Designing an antibody Fv against a mycobacterial DUF4242 protein

The target is a DUF4242 domain-containing protein from Mycobacteriaceae, possibly just one domain of it.

Target sequence: MTLPLFDLPGRAERGKRAERTEWGVRWLRDYVTTKRGQITDAPNEHQAREWATHPEAQYWGFPAGYVQVVSRTIVTYTGPWDSAE

The site combines helical residues (Q47, W51, E56, A57, Y59, W60), strand residues (W27, T40) and loop residues (R29 through T34, G61, F62), so much of it is aromatic.

Starting Fv: VH: QVQLVQSGAEVKKPGSSVKVSCKASGGGFMVSAFSWVRQAPGQGLEWMGGIIPLPDVINYAQKFQGRVTITADESTSTAYMELSSLRSEDTAVYYCARGRAKYDESSGIFYIIFMIWGQGTTVTVSS VL: QSALTQPASVSASPGQSITISCTGTSSLDIGDGYVSWYQQHPGKAPKLLIFDDSERPSGVSHRFSGSKSGNTASLTISGLQAEDEADYYCASTDSSNDNVFGTGTKVTVL

Here is the predicted structure of the unmutated complex.
């Protein structure tokens, strides 16, 4: 049973919504053990962009155009505590 | 100026382990191929294994499978090679090499180009 | 027993040209693959000379050239100089993705 805000002593707790962004690269071609379409997580936006476009990545790694930077939003909902009757 | 600097010489007893480090300068650590190549006195070059941190590929030469462990630490830009159960024939100079993989999609073979090399680490195994 | 066979030694006088062969075996066919070449002076780390069969990295003398025909790769050193006296290794990758160095060739400048 969920109680309205004014039925509780003190304040009613609301659920919490949190957001964070995950970054990665999508492989546009097969490379070593990765397959076209596969996503590899990056620790942050800067690193994902460095893998995709930085001249050092092209020199040491795979050719330009092998990956594209991707991101997604992770939304977490945590419900409020509720009375157990 | 891109360099690879390896840890110093080691003298080890049979049955022990050795861990050699290889610190890379410059960017692109995660996309580079890092390999370990050894050379016994008067002998040729022998590939032991390597790592490509992105996309997290580790290969070991069949001869060393089970005795060698290769890792990479992005936070310090350092690759490591650990060789266990040492014996006298493991006495050699151990090189790290940094390069890139040339991937052939049709065969699935990736060819390593050993573009720059560390200065070498002498490991002597004796009683 | 490397899957890449090279002659043990090659010698010539200054100014001459030499060619070092690197031949694959049944377990490693370099004809459909790629070969790289490395120079090693005594007591020093190897140095990349040639990659992708014939490509020369920046800073490597044009006297070094690479080629490949069938299952044999070749490194040619033209205008041989005293500092070319060193060991030379080819390298490639087998079908199991094991990297293989050739047996090595000692070049002597007479």
């Amino acid at each position: 049973m969920t109680l309205p805000l004014f039925d509780l002593p003190g304040r009613a707790e609301r659920g919490k919504r949190a957001e964070r962004t995950e970054w990665g690269v999508r492989w546009l071609r097969d490379y070593v053990t990765t397959k076209r379409g596969q996503i590899t997580d990056a620790p942050n936006e800067h690193q994902a962009r460095e893998w995709a476009t930085h001249p050092e990545a092209q020199y040491w790694g795979f050719p330009a155009g092998y990956v594209q930077v991707v991101s997604r939003t992770i939304v977490t909902y945590t419900g409020p505590w509720d009375s157990a009757e | 100026q891109v360099q690879l600097v390896q840890s110093g010489a080691e003298v080890k007893k049979p049955g022990s382990s050795v861990k050699v480090s290889c610190k890379a300068s410059g960017g692109g650590f995660m996309v580079s191929a890092f390999s370990w190549v050894r050379q016994a006195p008067g002998q040729g070059l022998e590939w032991m294994g390597g790592i490509i941190p992105l996309p997290d590929v580790i290969n070991y030469a069949q001869k060393f499978q089970g005795r060698v462990t290769i890792t990479a630490d992005e936070s310090t830009s350092t690759a490591y090679m650990e060789l266990s159960s040492l014996r006298s024939e493991d006495t050699a100079v151990y090189y790290c090499a940094r390069g890139r993989a040339k991937y052939d999609e049709s065969s699935g073979i990736f060819y390593i180009i050993f573009m720059i090399w560390g200065q070498g680490t002498t490991v002597t195994v004796s009683s | 027993q490397s899957a890449l066979t090279q002659p043990a030694s090659v010698s010539a006088s200054p100014g001459q040209s030499i060619t070092i062969s690197c031949t694959g075996t049944s377990s490693l066919d370099i004809g459909d693959g790629y070969v790289s070449w490395y120079q090693q002076h005594p007591g020093k780390a190897p140095k990349l000379l040639i990659f992708d069969d014939s490509e020369r990295p920046s800073g490597v003398s044009h006297r070094f050239s690479g080629s490949k025909s069938g299952n044999t790769a070749s490194l040619t050193i033209s205008g041989l100089q005293a500092e070319d006296e060193a060991d030379y290794y080819c390298a490639s990758t087998d079908s199991s993705n094991d990297n293989v160095f050739g047996t090595g060739t000692k070049v002597t400048v007479l």

Numbering runs sequentially along each chain rather than following an antibody scheme. All structures and binding outcomes here are computed, not measured. Each mutant is built on the current lead and compared with it, beginning with the starting Fv.

1. VH S32T and R100K. S32 in CDR-H1 grazes target W60, while R100 in CDR-H3 rests against target W60 and G61. The predicted effect on binding is detrimental. The mutant cannot be placed reliably on the target, so there are no contacts to explain why two conservative substitutions cost anything.

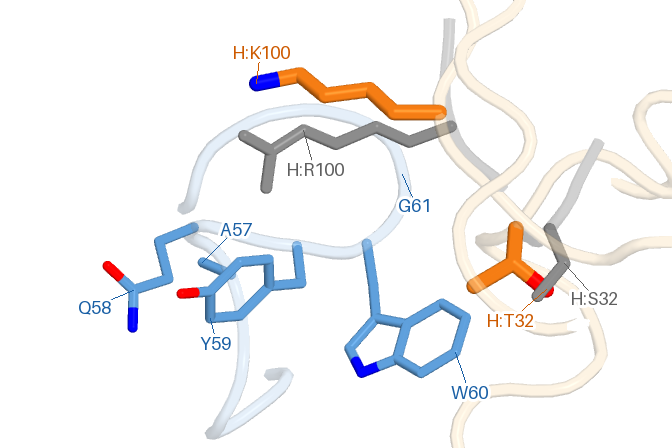
VH R100K and S32T near target A57 through G61, with old side chains gray, new ones orange and target residues blue. Each close-up shows one of several predicted models, with close polar atoms joined by dashes; the text goes by what most predictions agree on, which may be fewer bonds.

2. VH R100K and F110N. R100 lies against target W60 and G61, and F110, also in CDR-H3, against target V32. Taken on its own, this pair appears binding-neutral in the prediction and is not kept. VH K100 still touches target W60 and hydrogen bonds to the backbone of target Q58 and G61, while VH N110 retains the contact with target V32. Lysine therefore seems tolerable here, at least with this partner.

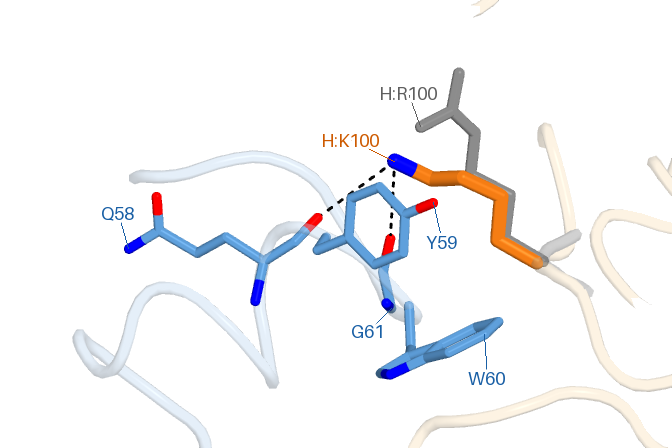
VH R100K beside target Q58, Y59, W60 and G61.

3. VH V31M and R98V. V31 in CDR-H1 nestles among target W51, A57, G61 and F62, and R98 in CDR-H3 leans on target W60. Predicted affinity after these substitutions: reduced. No dependable complex emerges. Methionine may be too long for the valine's niche, or valine too short to replace the arginine against the indole ring.

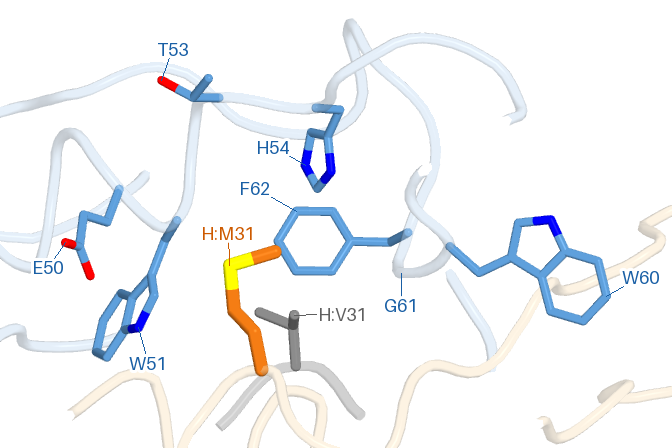
VH V31M among target W51, W60, G61 and F62.

4. VH R98Y and G99S. R98 contacts target W60, which the neighboring G99 only brushes. The computed effect on binding is unfavorable. The binding geometry is uncertain, but tyrosine gives up a charge that could favor the tryptophan ring, and serine may restrict a backbone shape that glycine allows.

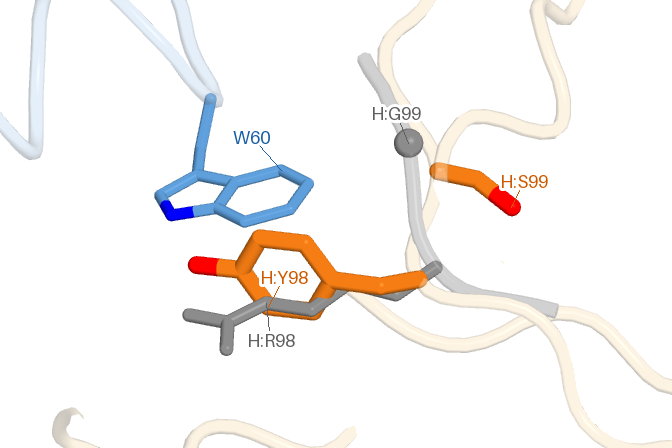
VH R98Y and G99S overlaid on the earlier pose, next to target W60.

5. VH P55I and R98E. P55 in CDR-H2 sits against target Y31 and T34, and R98 against target W60. As a pair, these appear to disfavor binding in the model. No trustworthy placement results. Losing proline's constraint on the loop could be responsible, as could putting a negative charge beside an electron-rich indole.

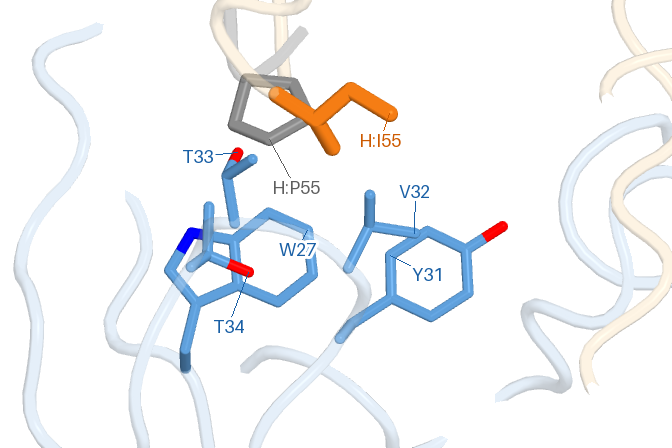
VH P55I with target W27 and Y31 through T34.

6. VH V57F and R100P. V57 in CDR-H2 touches target V32 and T33, and R100 touches target W60 and G61. Expected affinity for the target: lower. The model settles on no clear arrangement, so I can only suggest that phenylalanine crowds the target loop or that proline distorts CDR-H3.

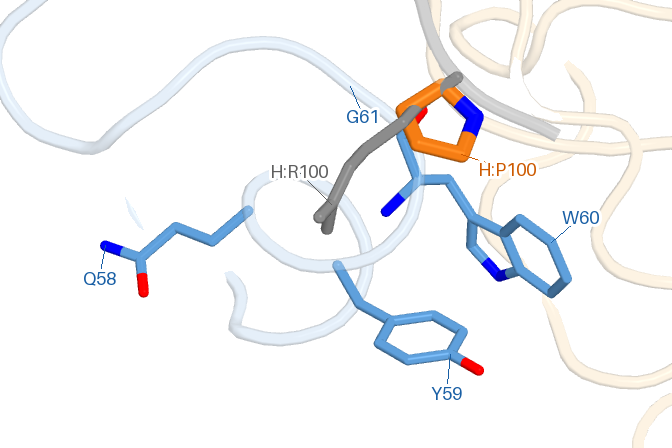
VH R100P overlaid on the earlier pose, near target Q58 through G61.

7. VH R100F and A101V. R100 meets target W60 and G61, while A101 only just reaches target Y31 and G61. The predicted effect on binding is neutral, and the current lead stays. The Fv shifts: VH F100 lies against target Y66, and VH V101 contacts target Y31 and hydrogen bonds through its backbone to target Y66. VH V31 loses target A57 and G61, so gains and losses may cancel.

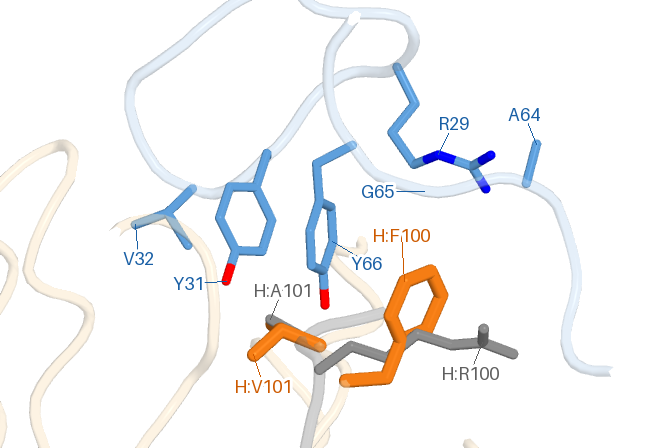
VH R100F and A101V near target Y31 and Y66, with the old binder overlaid on the new pose.

8. VH S32T and R100H. S32 makes glancing contact with target W60, and R100 rests on target W60 and G61. Taken together, these appear to leave predicted binding about where it was, and neither is kept. The pose moves again, with VH H100 among target Y31, W60, F62 and Y66, hydrogen bonding to the last. VH T32 skims target Y31 and E56. VH V31 leaves target W51 and A57, which plausibly offsets the new contacts.

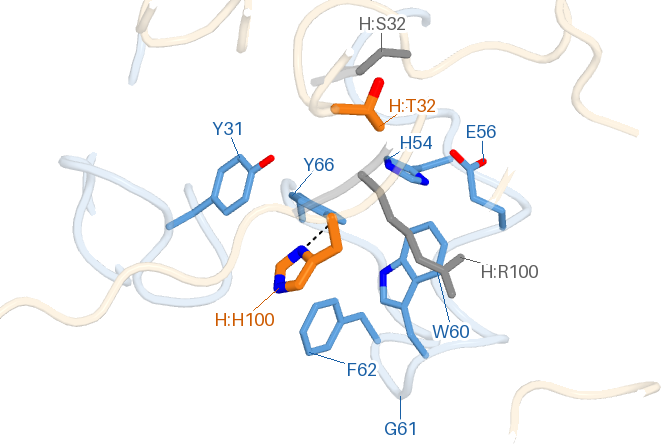
VH R100H and S32T with target Y31, E56, W60, F62 and Y66.

9. VH S32V and V57N. S32 is at the fringe of target W60, and V57 lies along target V32 and T33. Computed affinity after the pair: reduced. The complex is too uncertain to read. Asparagine may be a poor partner for the target's valine, or a branched side chain may fit badly at VH position 32.

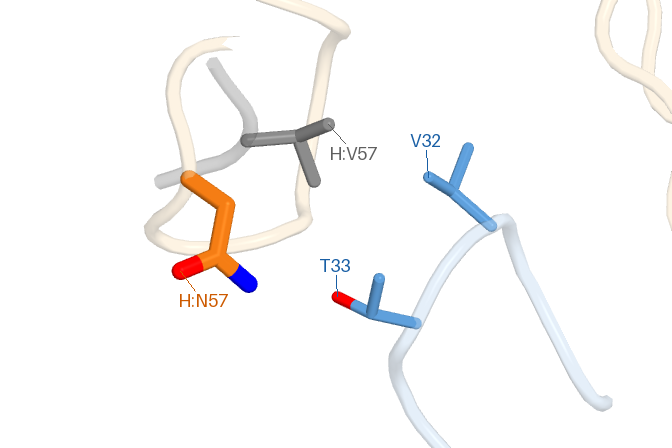
VH V57N overlaid on the earlier pose, beside target V32 and T33.

10. VH Y103L and F110L. Y103 in CDR-H3 covers target D30, Y31 and V32 and hydrogen bonds to the backbone of that valine, which VH F110 also touches. The modelled effect on binding is neutral, so the starting Fv remains the current lead. Neither ring seems indispensable at this stage, although without a reliable structure that is weak evidence.

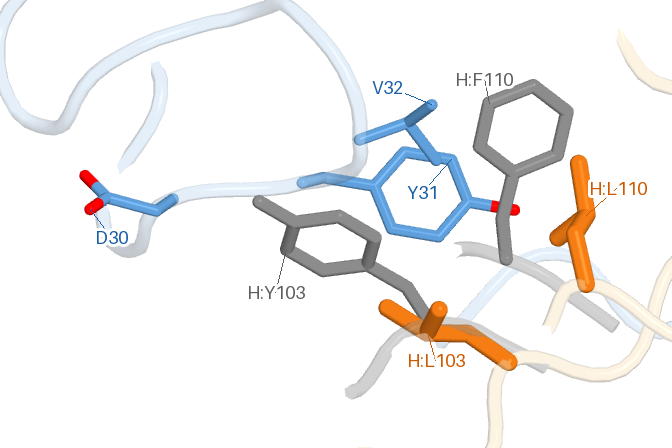
VH Y103L and F110L facing target D30, Y31 and V32.

11. VH A101H and F110L. A101 has only slight contact with target Y31 and G61, and F110 sits on target V32. Together, these appear to favor binding strongly in the prediction, and the mutant becomes the current lead. VH H101 hydrogen bonds to target Y31 and fits against target Y31, G61 and F62, while VH L110 touches target Y31 and V32. Histidine probably fills space that alanine left empty, with a polar ring suited to these aromatics. F110L also featured in neutral mutant 10, which points toward the histidine but does not isolate it.

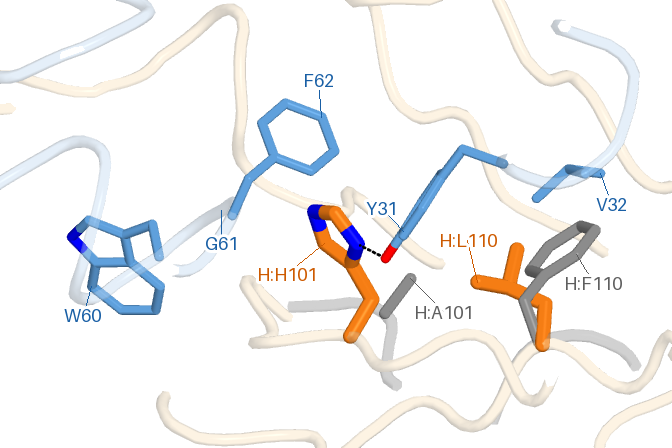
VH A101H and F110L with target Y31, V32, W60, G61 and F62.

12. VH R100M and Y103M. In the new lead, R100 lies against target Y59 and W60 and hydrogen bonds to the Y59 backbone, while VH Y103 contacts target Y31 and V32. Predicted affinity after the change: greatly reduced. There is no credible pose to inspect. Methionine can supply neither the arginine's hydrogen bond nor the tyrosine's flat ring, and either loss might matter in this lead.

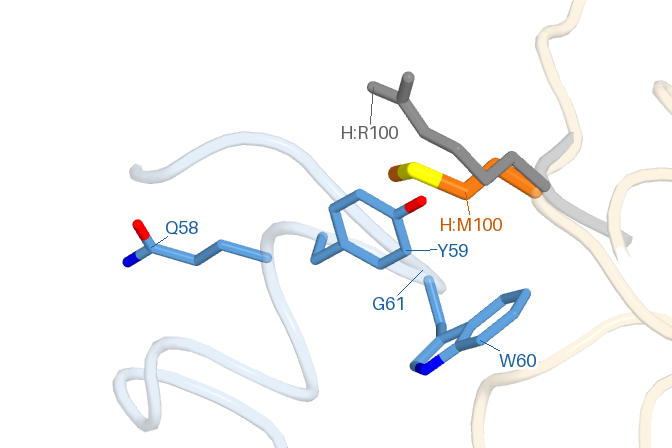
VH R100M overlaid on the earlier pose, near target Q58 through G61.

13. VH G28R and E105Q. G28 in CDR-H1 skims target E56 and W60, and E105 in CDR-H3 sits near the like-charged target D30. The predicted effect on binding is detrimental. VH R28 gains hydrogen bonds with target E50 and T53, and VH Q105 with the target D30 backbone. However, VH R100 loses its bond to target Y59 and its contact with target W60, and VH V31 loses target A57. The new bonds seem to come at the expense of more useful contacts.

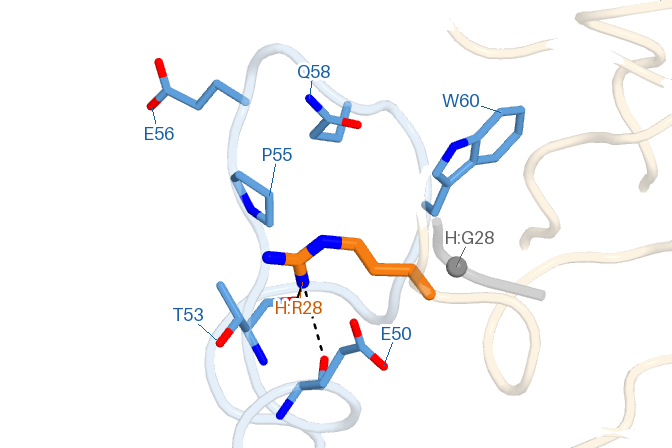
VH G28R near target E50, T53, E56 and W60.

14. VH P55H and R98Y. P55 now rests on target W27 and T34, and R98 on target W60. In combination, these appear to disfavor binding strongly in the model. VH H55 keeps both neighbors, adds target Y31 and hydrogen bonds to target T34, and VH Y98 still meets target W60. The contacts do not explain the drop, though proline's rigidity or arginine's charge may be missed.

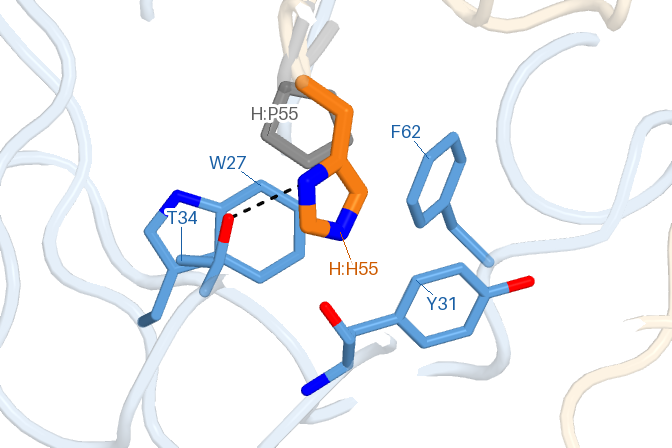
VH P55H among target W27, Y31, T34 and F62.

15. VH G27S and G28A. Both CDR-H1 glycines make only marginal contact with target E56 and W60. Predicted affinity for the target: improved, and both substitutions pass into the current lead. VH A28 now sits against target E56 and W60, while VH S27 merely brushes target E56. A methyl group may add contact without the disruption seen in the G28R mutant, and replacing glycines may also steady the loop.

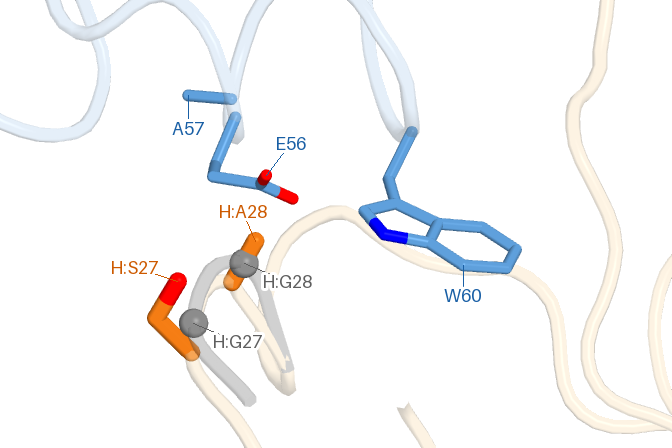
VH G28A and G27S beside target E56, A57 and W60.

16. VH R98G and R100N. Both arginines lean on target W60, and R100 also contacts target Y59 and bonds to its backbone. The computed effect on binding is severely detrimental. VH N100 keeps both neighbors and hydrogen bonds with the backbone of target A57 and Y59. However, VH G98 hardly reaches target W60, and VH A28 comes away from target E56 and W60. Reduced cover over the tryptophan is a likely cause.

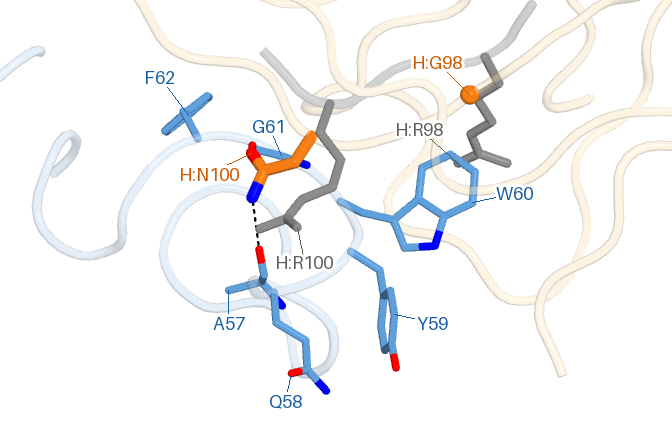
VH R100N and R98G along target A57 through F62.

17. VH P55E and R98G. P55 touches target W27, Y31 and T34, and R98 touches target W60. As a pair, these appear to weaken predicted binding sharply. The placement is unreliable, but a carboxylate among aromatics and a missing side chain beside the tryptophan are both plausible costs.

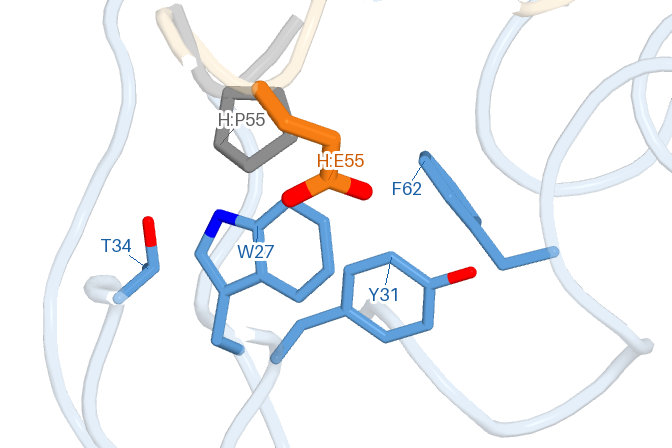
VH P55E overlaid on the earlier pose, near target W27, Y31, T34 and F62.

18. VH S27G and L54V. S27, which reverts to glycine, grazes target E56, and L54 in CDR-H2 contacts target W27, T40, W51 and F62. The predicted effect on binding is favorable, and this mutant becomes the current lead. The VH G27 backbone hydrogen bonds to target E56, while VH V54 keeps only target W51 and F62. Glycine may let the backbone turn toward the glutamate, or the shorter valine may seat more comfortably against the aromatics. The pair cannot be separated.

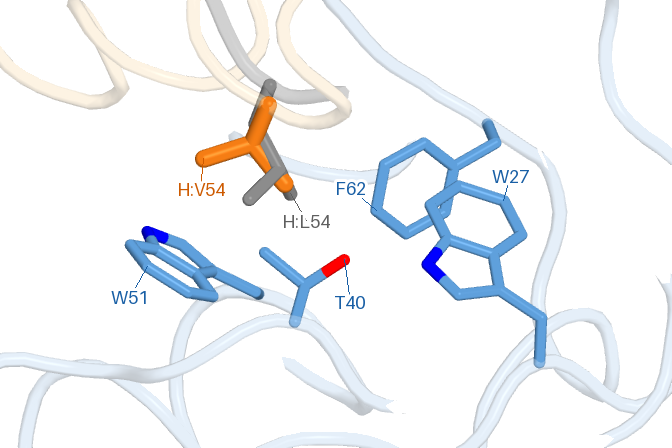
VH L54V with target W27, T40, W51 and F62.

Mutant 18 is the best design overall. It carries VH G28A, L54V, A101H and F110L with VL unchanged, and it is predicted to bind far better than the start, through a confidently modelled interface.

Final Fv: VH: QVQLVQSGAEVKKPGSSVKVSCKASGGAFMVSAFSWVRQAPGQGLEWMGGIIPVPDVINYAQKFQGRVTITADESTSTAYMELSSLRSEDTAVYYCARGRHKYDESSGILYIIFMIWGQGTTVTVSS VL: QSALTQPASVSASPGQSITISCTGTSSLDIGDGYVSWYQQHPGKAPKLLIFDDSERPSGVSHRFSGSKSGNTASLTISGLQAEDEADYYCASTDSSNDNVFGTGTKVTVL

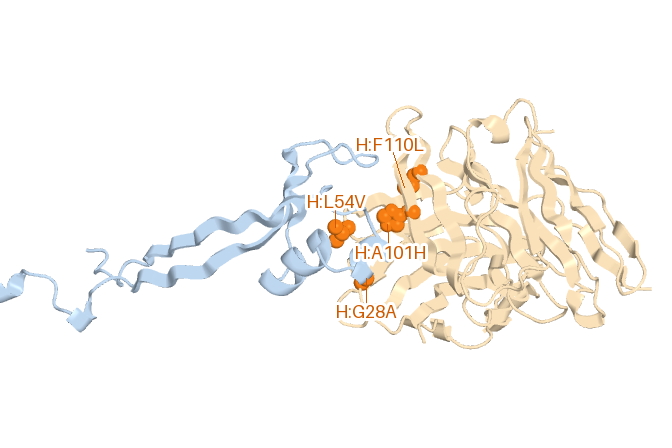
The final complex, with the target pale blue, the binder pale orange and the side chains of VH G28A, L54V, A101H and F110L as orange spheres.

So what does this target want? The predictions favor a VH surface that surrounds target W60, using a small alanine at 28 and arginines at 98 and 100, backed by VH V2, M115 and I116. They favor compact hydrophobic residues, VH V31 and V54, against target W51 and F62, and a hydrogen-bonding ring, VH H101, between target Y31 and G61. VH P55, V57, Y103 and L110 give largely nonpolar cover around target Y31 and V32. Polar contacts complete the site, with VH E105 forming a salt bridge to target R29 and the VH G27 backbone bonding to target E56.

The predictions argue most consistently against replacing VH R98, since every mutant that does so fares worse, although each carries a second substitution. VH P55 changes only alongside R98, so its own importance is unresolved. VH R100 tolerates some replacements in the starting Fv, but both mutants that replace it in later leads are predicted to bind far worse. Be wary, too, of larger side chains that gain hydrogen bonds while existing contacts around target A57 and W60 are lost, because those trades bring no predicted benefit here.